Side-chain requirements of a minibinder against a Tannerella forsythia B-repeat protein

A loop proline, set between an alanine and an isoleucine, was the most distinctive residue of the site studied on the InlB B-repeat-containing protein from Tannerella forsythia. Beside it lay strands bearing glycine, alanine and threonine, and beyond them a second, alanine-rich loop. All structures and binding effects described here were computed, and none was measured.

The target sequence, possibly one domain of the protein, was: KAWTPANGTATTYTVTNLSAETTVTVAFEAIPAPPPPPPSPVKHRVHFSHTGSGALTATVDNAPIQTGAEVEAGKTVVFTAAPAAGHRVKAWTPANGTATTYTVTNLSAETTVTVAFEAIP

The starting binder, a 77-residue helical minibinder, was: NEMERMERQMAVYNSAMSMLEVLQDQAEAKDDEEAFEASKRTFENILEFVESPRIRRRFMRALRRAEREFRRLRRQQ

The two are predicted to dock like this:
Amino acid sequence: KAWTPANGTATTYTVTNLSAETTVTVAFEAIPAPPPPPPSPVKHRVHFSHTGSGALTATVDNAPIQTGAEVEAGKTVVFTAAPAAGHRVKAWTPANGTATTYTVTNLSAETTVTVAFEAIP
Amino acid sequence: NEMERMERQMAVYNSAMSMLEVLQDQAEAKDDEEAFEASKRTFENILEFVESPRIRRRFMRALRRAEREFRRLRRQQ
């Protein structure tokens, strides 16, 4: 579909009257300093590991992280446990649950998460 | 910077390899379909972050082999 004409880039300027004799005083103003850079975000290390047979992955904004990664404060870290065949989640630490996901919201401190897998009898 | 980018890709590769090992184990053991599909979803999400198309294709081929084996064994039951 064609671009609409209303979005044209025509440049128009008006020439002002220059007939009067004018004493021009040119003042060179200093170029304003650029704005200060934003403060560096606070980050916290996130540690995670597993015991037993399976895999534990962690993501921030859906992107995988390695254990020991520095993660921006306030972020959500999602941990996903994938038990090996014949195994299940025994417990998360510190949450002490058996679900296959564990979520840390509003990251506010250095955090350590573990999951233990156990064989199903 | 380039070092940070490479470190992030290594995290992606390590996560993908870990999940592929679980998927292969689940397929060979004829694990529960829900467990296999959950592992597959996690793996596919990780692959979205693999920058190299060549490496992503190799991971995808491995996933397809595991999925084919999983479905073949379940049909035999």

In the starting model, the binder's first helix ran across the site. Its Ala11 met target Ile65 and Gln66, Val12 met target Pro64, Met19 lay against target Thr57 and Ala82, and Val22 covered target Gly54, Ala55 and Ala82. Binder Asp25 and Gln26 formed hydrogen bonds to the target backbone at Ala85 and Pro83, respectively, while Asp31, in the following loop, rested on Ala85. From the second helix, Asn45 bonded to the backbone of target Asn62, Ile46 met Pro64, and Phe49 spanned Asn62, Ala63 and Pro64. A script chose substitutions in the binder, and each candidate was built on and compared with the best design so far, termed the template.

The candidate carrying L73V was predicted to come out ahead of the starting design. Neither leucine nor valine at this position in the third helix made steady contact with the target, so the interface did not explain the gain. L73V was carried forward.

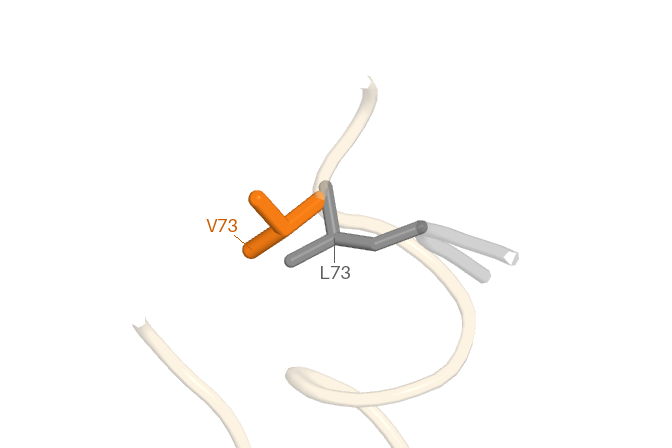
L73V is shown with the old side chain in gray and the new in orange, while target residues, blue in the close-ups, are too distant to be drawn. The close-ups each come from a single predicted structure, whose polar contacts are dashed; a bond that most other predictions lack is treated as absent in the text.

Together, A11P, V22A and D25M made predicted binding far weaker, and the candidate could not be placed reliably on the target. Proline can disrupt a helix, alanine offers less surface to target Gly54, Ala55 and Ala82, and methionine cannot reproduce the hydrogen bond to Ala85. Any of these could have been responsible.

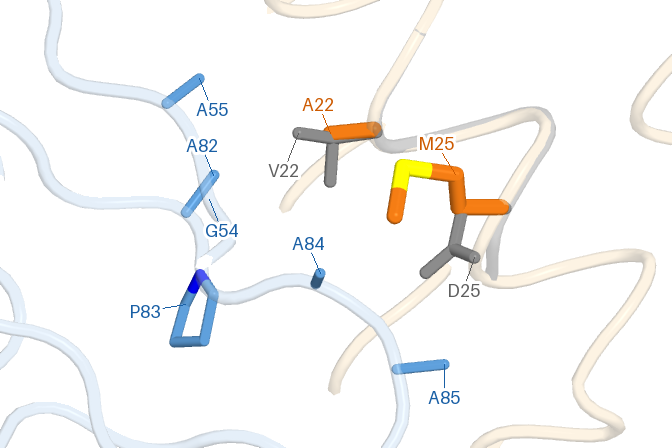
V22A and D25M are laid onto the earlier pose, near target Gly54, Ala55 and Ala82 to Ala85.

The binder was next changed by V12I, and a large impairment of predicted binding followed. Valine had rested on target Pro64, whereas isoleucine made no steady contact, and neighbouring binder Ala11 lost its contact with target Ile65. The fit against the proline ring was apparently too close to accept one more carbon.

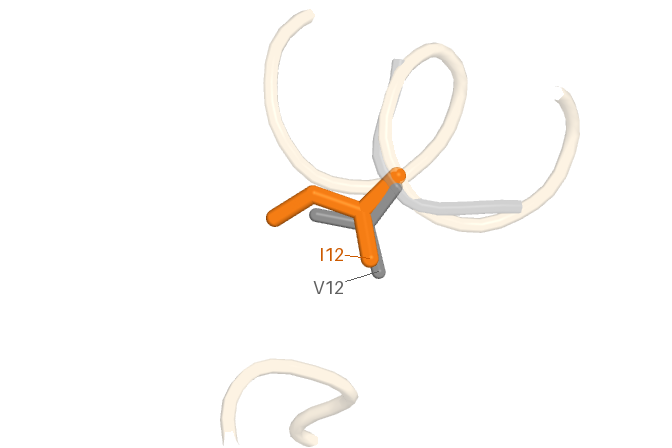
V12I is shown with the old binder laid onto the new pose, with no target residue close enough to draw.

The S15P, V22A and F49S variant was predicted to bind far less avidly than the template. Binder Ala22 only grazed target Ala82, Ser49 scarcely reached the Asn62 to Pro64 loop, and Ala11 left Ile65 and Gln66. New contacts appeared, from binder Pro15 to target Pro64, Ala29 to Ala85, and Thr42 to Thr80, the last including a hydrogen bond. These evidently did not offset the lost hydrophobic surface or any distortion of the helix by proline.

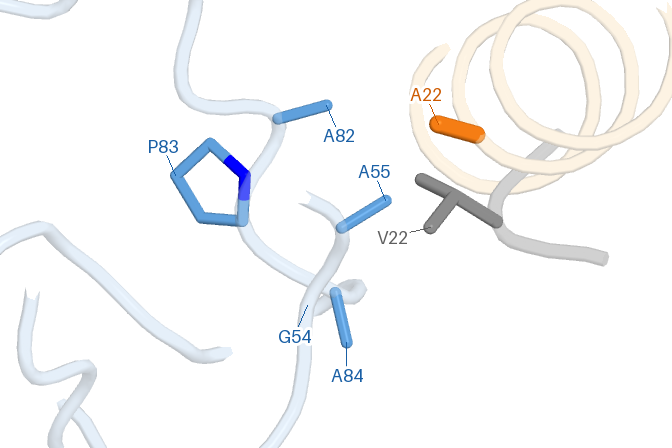
V22A is shown with target Gly54, Ala55 and Ala82 to Ala84.

With Q24R, S39T and E48A, the next candidate came out ahead of the template in predicted binding. Binder positions 24 and 48 made no steady target contact before or after, and Thr39 brushed target Ala82 as serine had. Elsewhere, binder Ser15 gained a hydrogen bond to target Thr57, and Met19 extended its contact to Ala55. The first helix may have settled better on the strands, although no single substitution could be credited. All three entered the template.

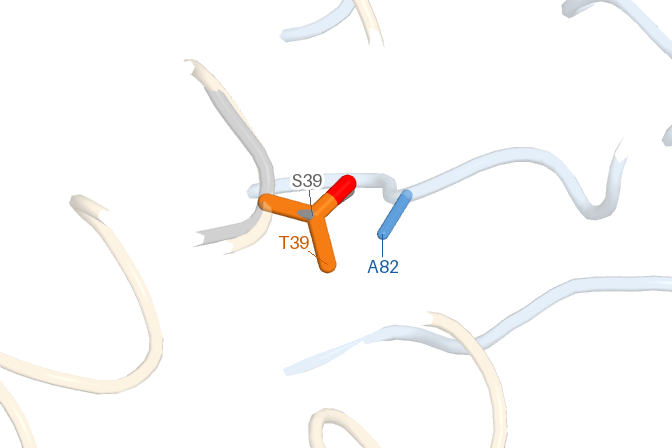
S39T is shown beside target Ala82.

In combination, E4Y, A11N and D25N left the binder adhering far less tightly in the calculations, with no dependable bound structure. Binder Glu4 had made no steady contact. The other substitutions put a larger polar group against target Ile65 and Gln66 and removed the charge from the group bonded to Ala85, making them the likelier causes.

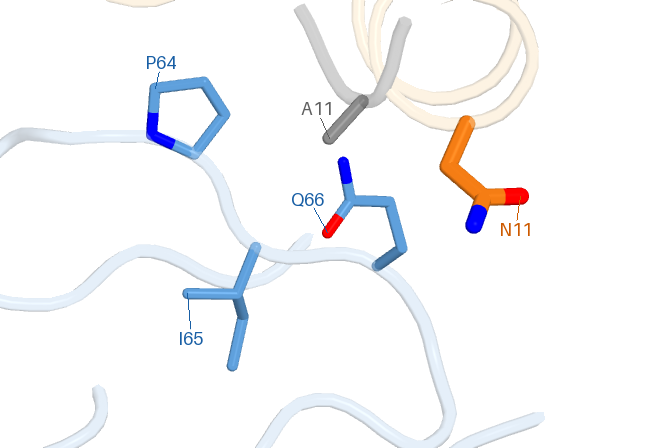
A11N is shown with target Pro64, Ile65 and Gln66.

The substitution M19Q was followed by a severe impairment of predicted binding, and the position of the binder became uncertain. Methionine had covered target Ala55, Thr57 and Ala82. Glutamine has a similar reach, which suggested that the difficulty lay in burying a polar amide against this largely nonpolar patch.

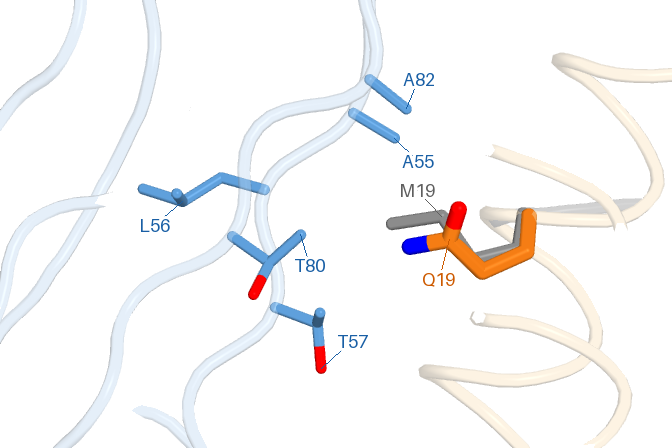
M19Q is laid onto the earlier pose, near target Ala55, Leu56, Thr57, Thr80 and Ala82.

The D25V variant was expected to bind far less avidly than the template, and it yielded no trustworthy complex. Valine cannot replace the hydrogen bond from aspartate to the backbone of target Ala85, and it also suits a helix less well. As the substitution stood alone, it pointed directly to the importance of binder Asp25, probably as a polar anchor.

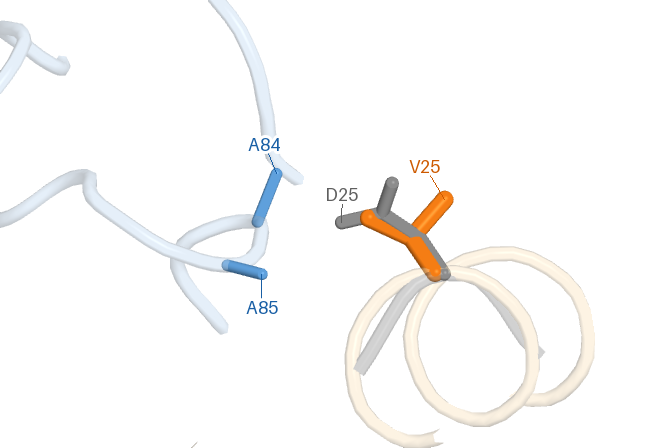
D25V is laid onto the earlier pose beside target Ala84 and Ala85.

When F49L was modelled, it fell far behind the template. Phenylalanine had stretched across target Asn62, Ala63 and Pro64, but leucine retained only Ala63. Hydrophobicity alone thus seemed insufficient, with a flat ring better able to lie along this loop.

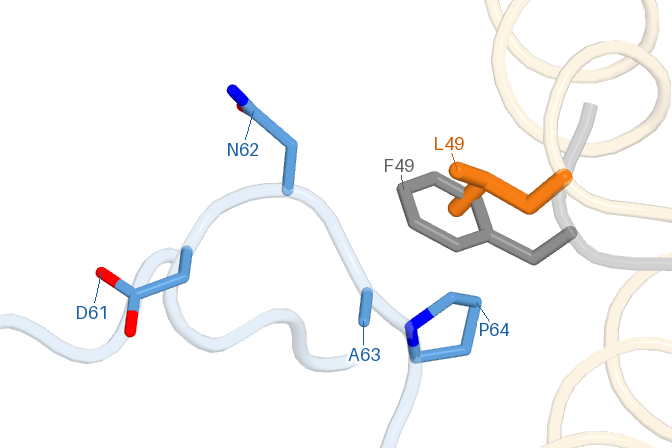
F49L is shown against target Asp61 to Pro64.

Taken together, E4W, S18M and D25E made predicted binding weaker. Binder Trp4, like the glutamate before it, stayed clear of the target, and Met18 made firm contact with target Ala55, which serine had only brushed. Glu25 still lay against target Ala85 but lacked the hydrogen bond, and the bond from binder Ser15 to target Thr57 also disappeared. The longer acid may have overshot the backbone, although its effect was not isolated.

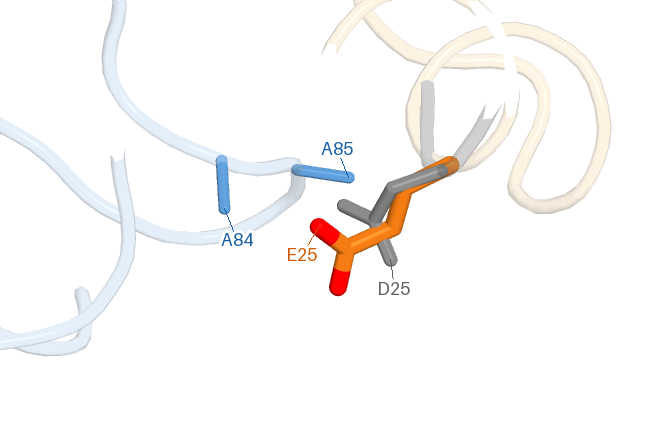
D25E is shown with target Ala84 and Ala85.

The template was then altered by E4D, V22L and D25S, with a large impairment of computed binding and no reliable placement. Binder position 4 had lain away from the interface. Leucine may have crowded the flat surface of target Gly54, Ala55 and Ala82, while serine may have been too short to bond to Ala85.

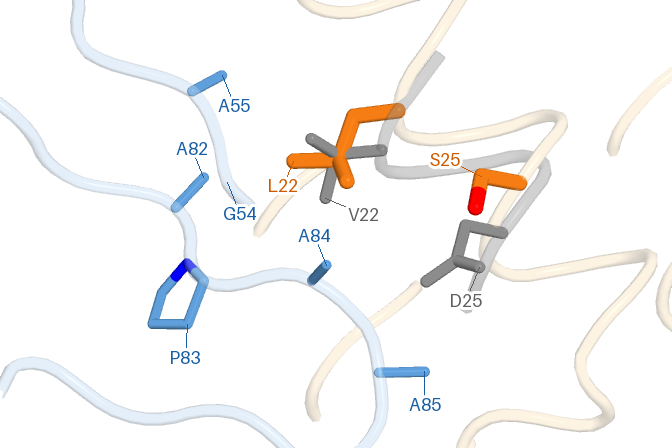
V22L and D25S are shown with target Gly54, Ala55 and Ala82 to Ala85.

The A11Q, D25I and F49Y variant was likewise predicted to bind far less avidly, and its orientation was unresolved. It added bulk facing target Ile65 and Gln66, removed the bonding group at Ala85, and added a hydroxyl to the ring beside Pro64. Given the result with D25V, isoleucine alone could have accounted for this, so little was learned about tyrosine.

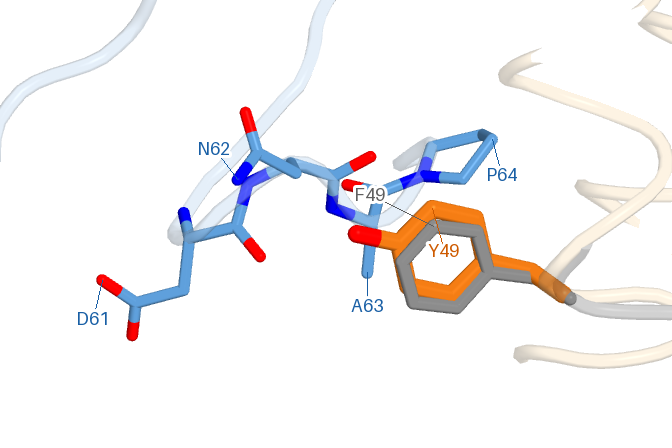
F49Y is laid onto the earlier pose against target Asp61 to Pro64.

A candidate bearing E7D, A11L and S15D came out far behind the template in the prediction, without a credible bound arrangement. Binder Glu7 had only skimmed target Gln66, whereas Ala11 had sat against Ile65 and Gln66, and Ser15 had bonded to Thr57 and lain against Pro64. A bulky leucine or a partly buried charge could have forced this stretch of helix away.

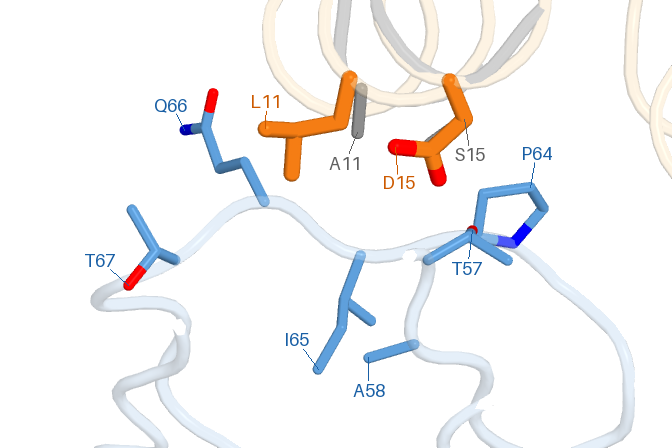
S15D and A11L are laid onto the earlier pose, near target Thr57, Ala58 and Pro64 to Thr67.

Combining V12I, M19Q and D31H made the modelled binder hold the target far less tightly, and no convincing complex emerged. The first two substitutions, facing target Pro64 and the patch around Thr57, had each been very damaging alone. The effect of histidine, where binder Asp31 had met target Ala85, could therefore not be judged.

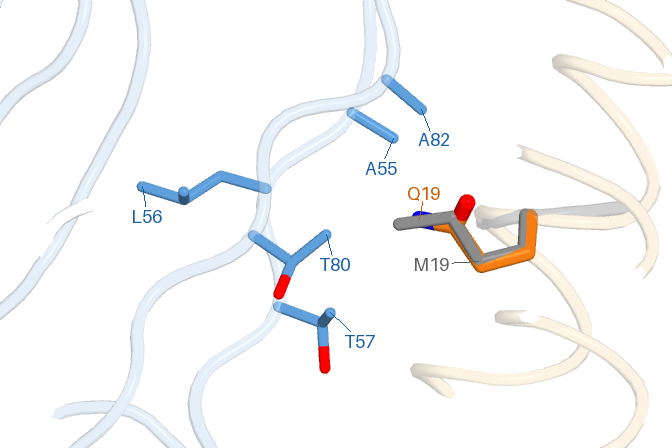
M19Q is laid onto the earlier pose beside target Ala55 to Thr57, Thr80 and Ala82.

The binder was changed by M19V, K30A and K40R, and predicted binding was enhanced. Binder Val19 only brushed target Ala55 and Thr57, where methionine had made fuller contact, and positions 30 and 40 made no steady contact before or after. Binder Ser15 also lost its bond to target Thr57, and Asp31 loosened from Ala85. The contacts thus did not explain the gain, but the contrast with glutamine suggested that nonpolar character mattered more than length at position 19. This candidate became the template.

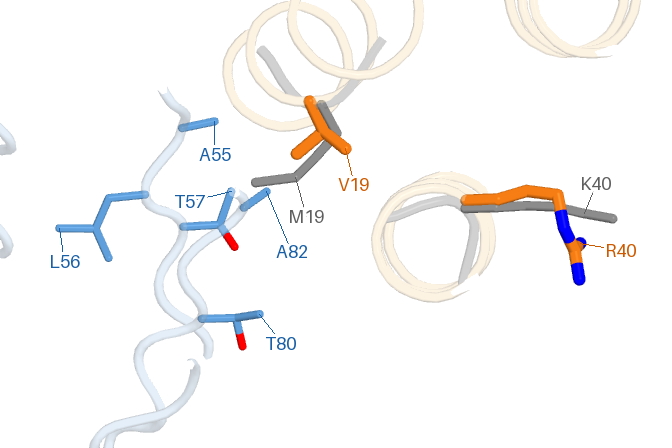
M19V and K40R are shown with target Ala55 to Thr57, Thr80 and Ala82.

The A11V, D31E and T42Y variant was expected to bind far less avidly than this template, and could not be positioned with any certainty. Binder Ala11 had lain against target Ile65 and Gln66, Asp31 had skimmed Ala85 and Gly86, and Thr42 had skimmed Thr57 and Thr80. Tyrosine, the greatest increase in size, may have clashed with the strands, but it was not tested alone.

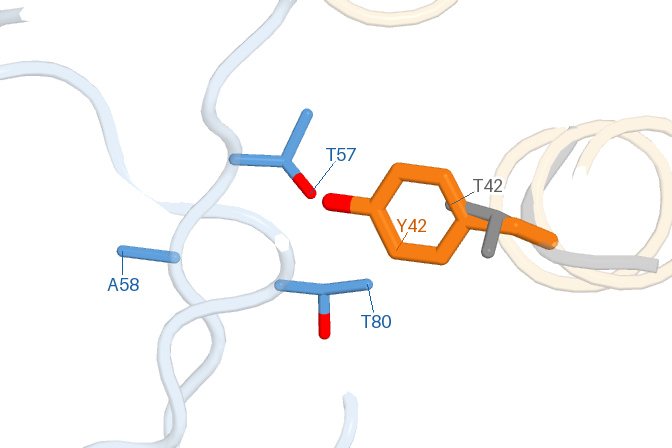
T42Y is laid onto the earlier pose, near target Thr57, Ala58 and Thr80.

When A11V, Q26H and F49H were modelled together, the candidate came out about level with the template. Binder Val11 added target Pro64 to its contacts with Ile65 and Gln66. His26 preserved the bond to the backbone of target Pro83 and also lay against Ala84 and Ala85. His49 spanned the same loop as phenylalanine and bonded to the backbone of target Asn62. Each replacement appeared to preserve its predecessor's role, although gains and losses may have cancelled. The added contacts brought no net benefit, and the template was retained.

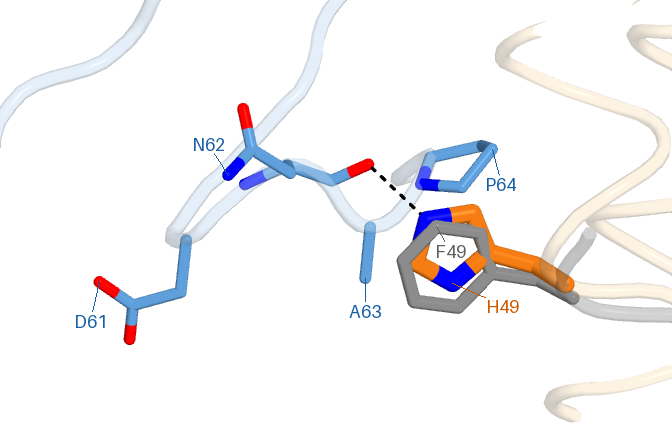
F49H is shown against target Asp61 to Pro64.

Jointly, A11H, D25F and D31S made predicted adhesion far weaker and left the binding geometry undetermined. Rings replaced both the small binder residue facing target Ile65 and Gln66 and the aspartate bonded to Ala85. Either seemed a likelier cause than the change at binder position 31, which had only light contact with target Ala85 and Gly86.

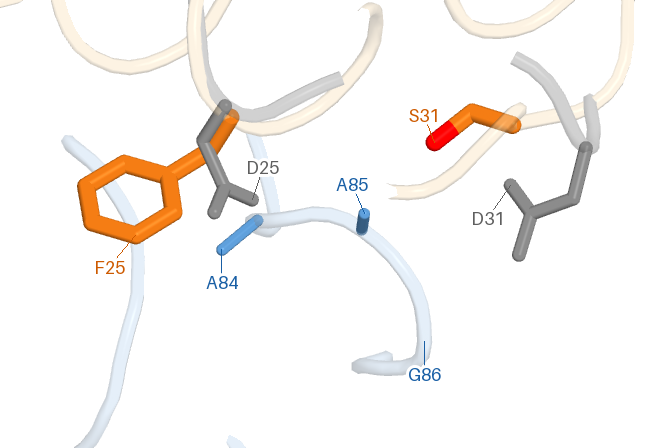
D25F and D31S are laid onto the earlier pose beside target Ala84, Ala85 and Gly86.

The substitution F49L was introduced into the updated template, and a large impairment of predicted binding followed. Leucine this time kept target Pro64 but lost Asn62 and Ala63. In neither background did it span the loop as phenylalanine and histidine had, which supported a preference for a planar ring.

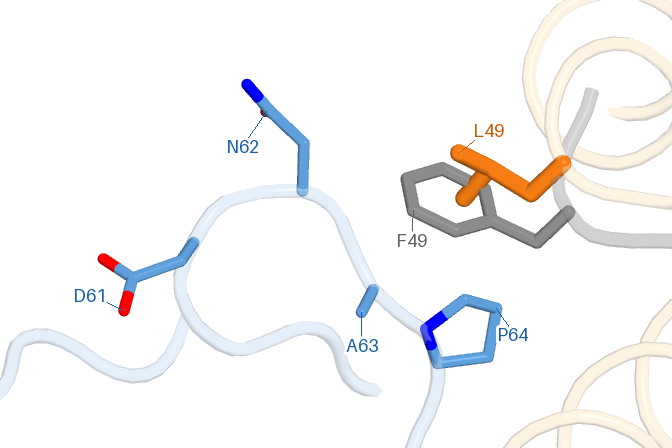
F49L is shown with target Asp61, Asn62, Ala63 and Pro64.

The best design overall carried M19V, Q24R, K30A, S39T, K40R, E48A and L73V. It was predicted to bind far better than the starting design, and its interface was modelled with confidence. Its sequence was: NEMERMERQMAVYNSAMSVLEVLRDQAEAADDEEAFEATRRTFENILAFVESPRIRRRFMRALRRAEREFRRVRRQQ

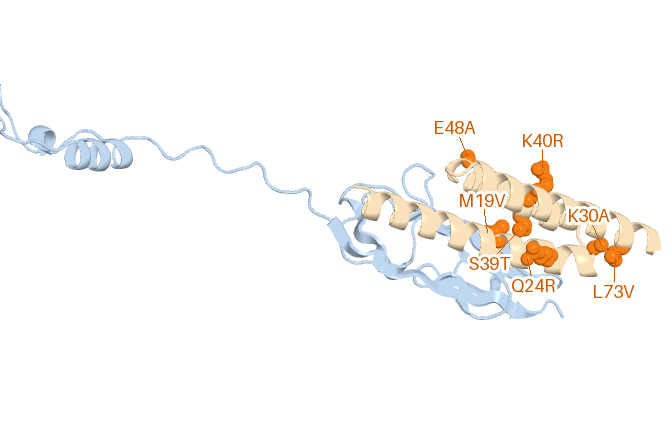
The final complex is shown with the target in pale blue, the binder in pale orange, and side chains that differ from the start as orange spheres.

The predictions favored a binder that fitted the target's Pro64 loop closely, with valine rather than isoleucine at position 12, Ile46 alongside, and a flat ring at position 49. That ring was phenylalanine, with histidine a possible alternative. Position 11 appeared to need a small nonpolar residue, alanine or perhaps valine, against target Ile65 and Gln66. Over the target strands, the models favored a nonpolar residue at position 19 and valine at position 22, although the latter was never varied alone. At the second target loop, they favored Asp25 bonding to the backbone of Ala85, and glutamine or possibly histidine at position 26 bonding to that of Pro83.

The changes to avoid, on these predictions, were any of the tested replacements of Asp25, a polar amide at position 19, leucine at position 49, and added bulk at position 12 and probably at position 11. The predicted gains came from substitutions at the margin of the interface or away from it, together with M19V, while these central contacts were left in place.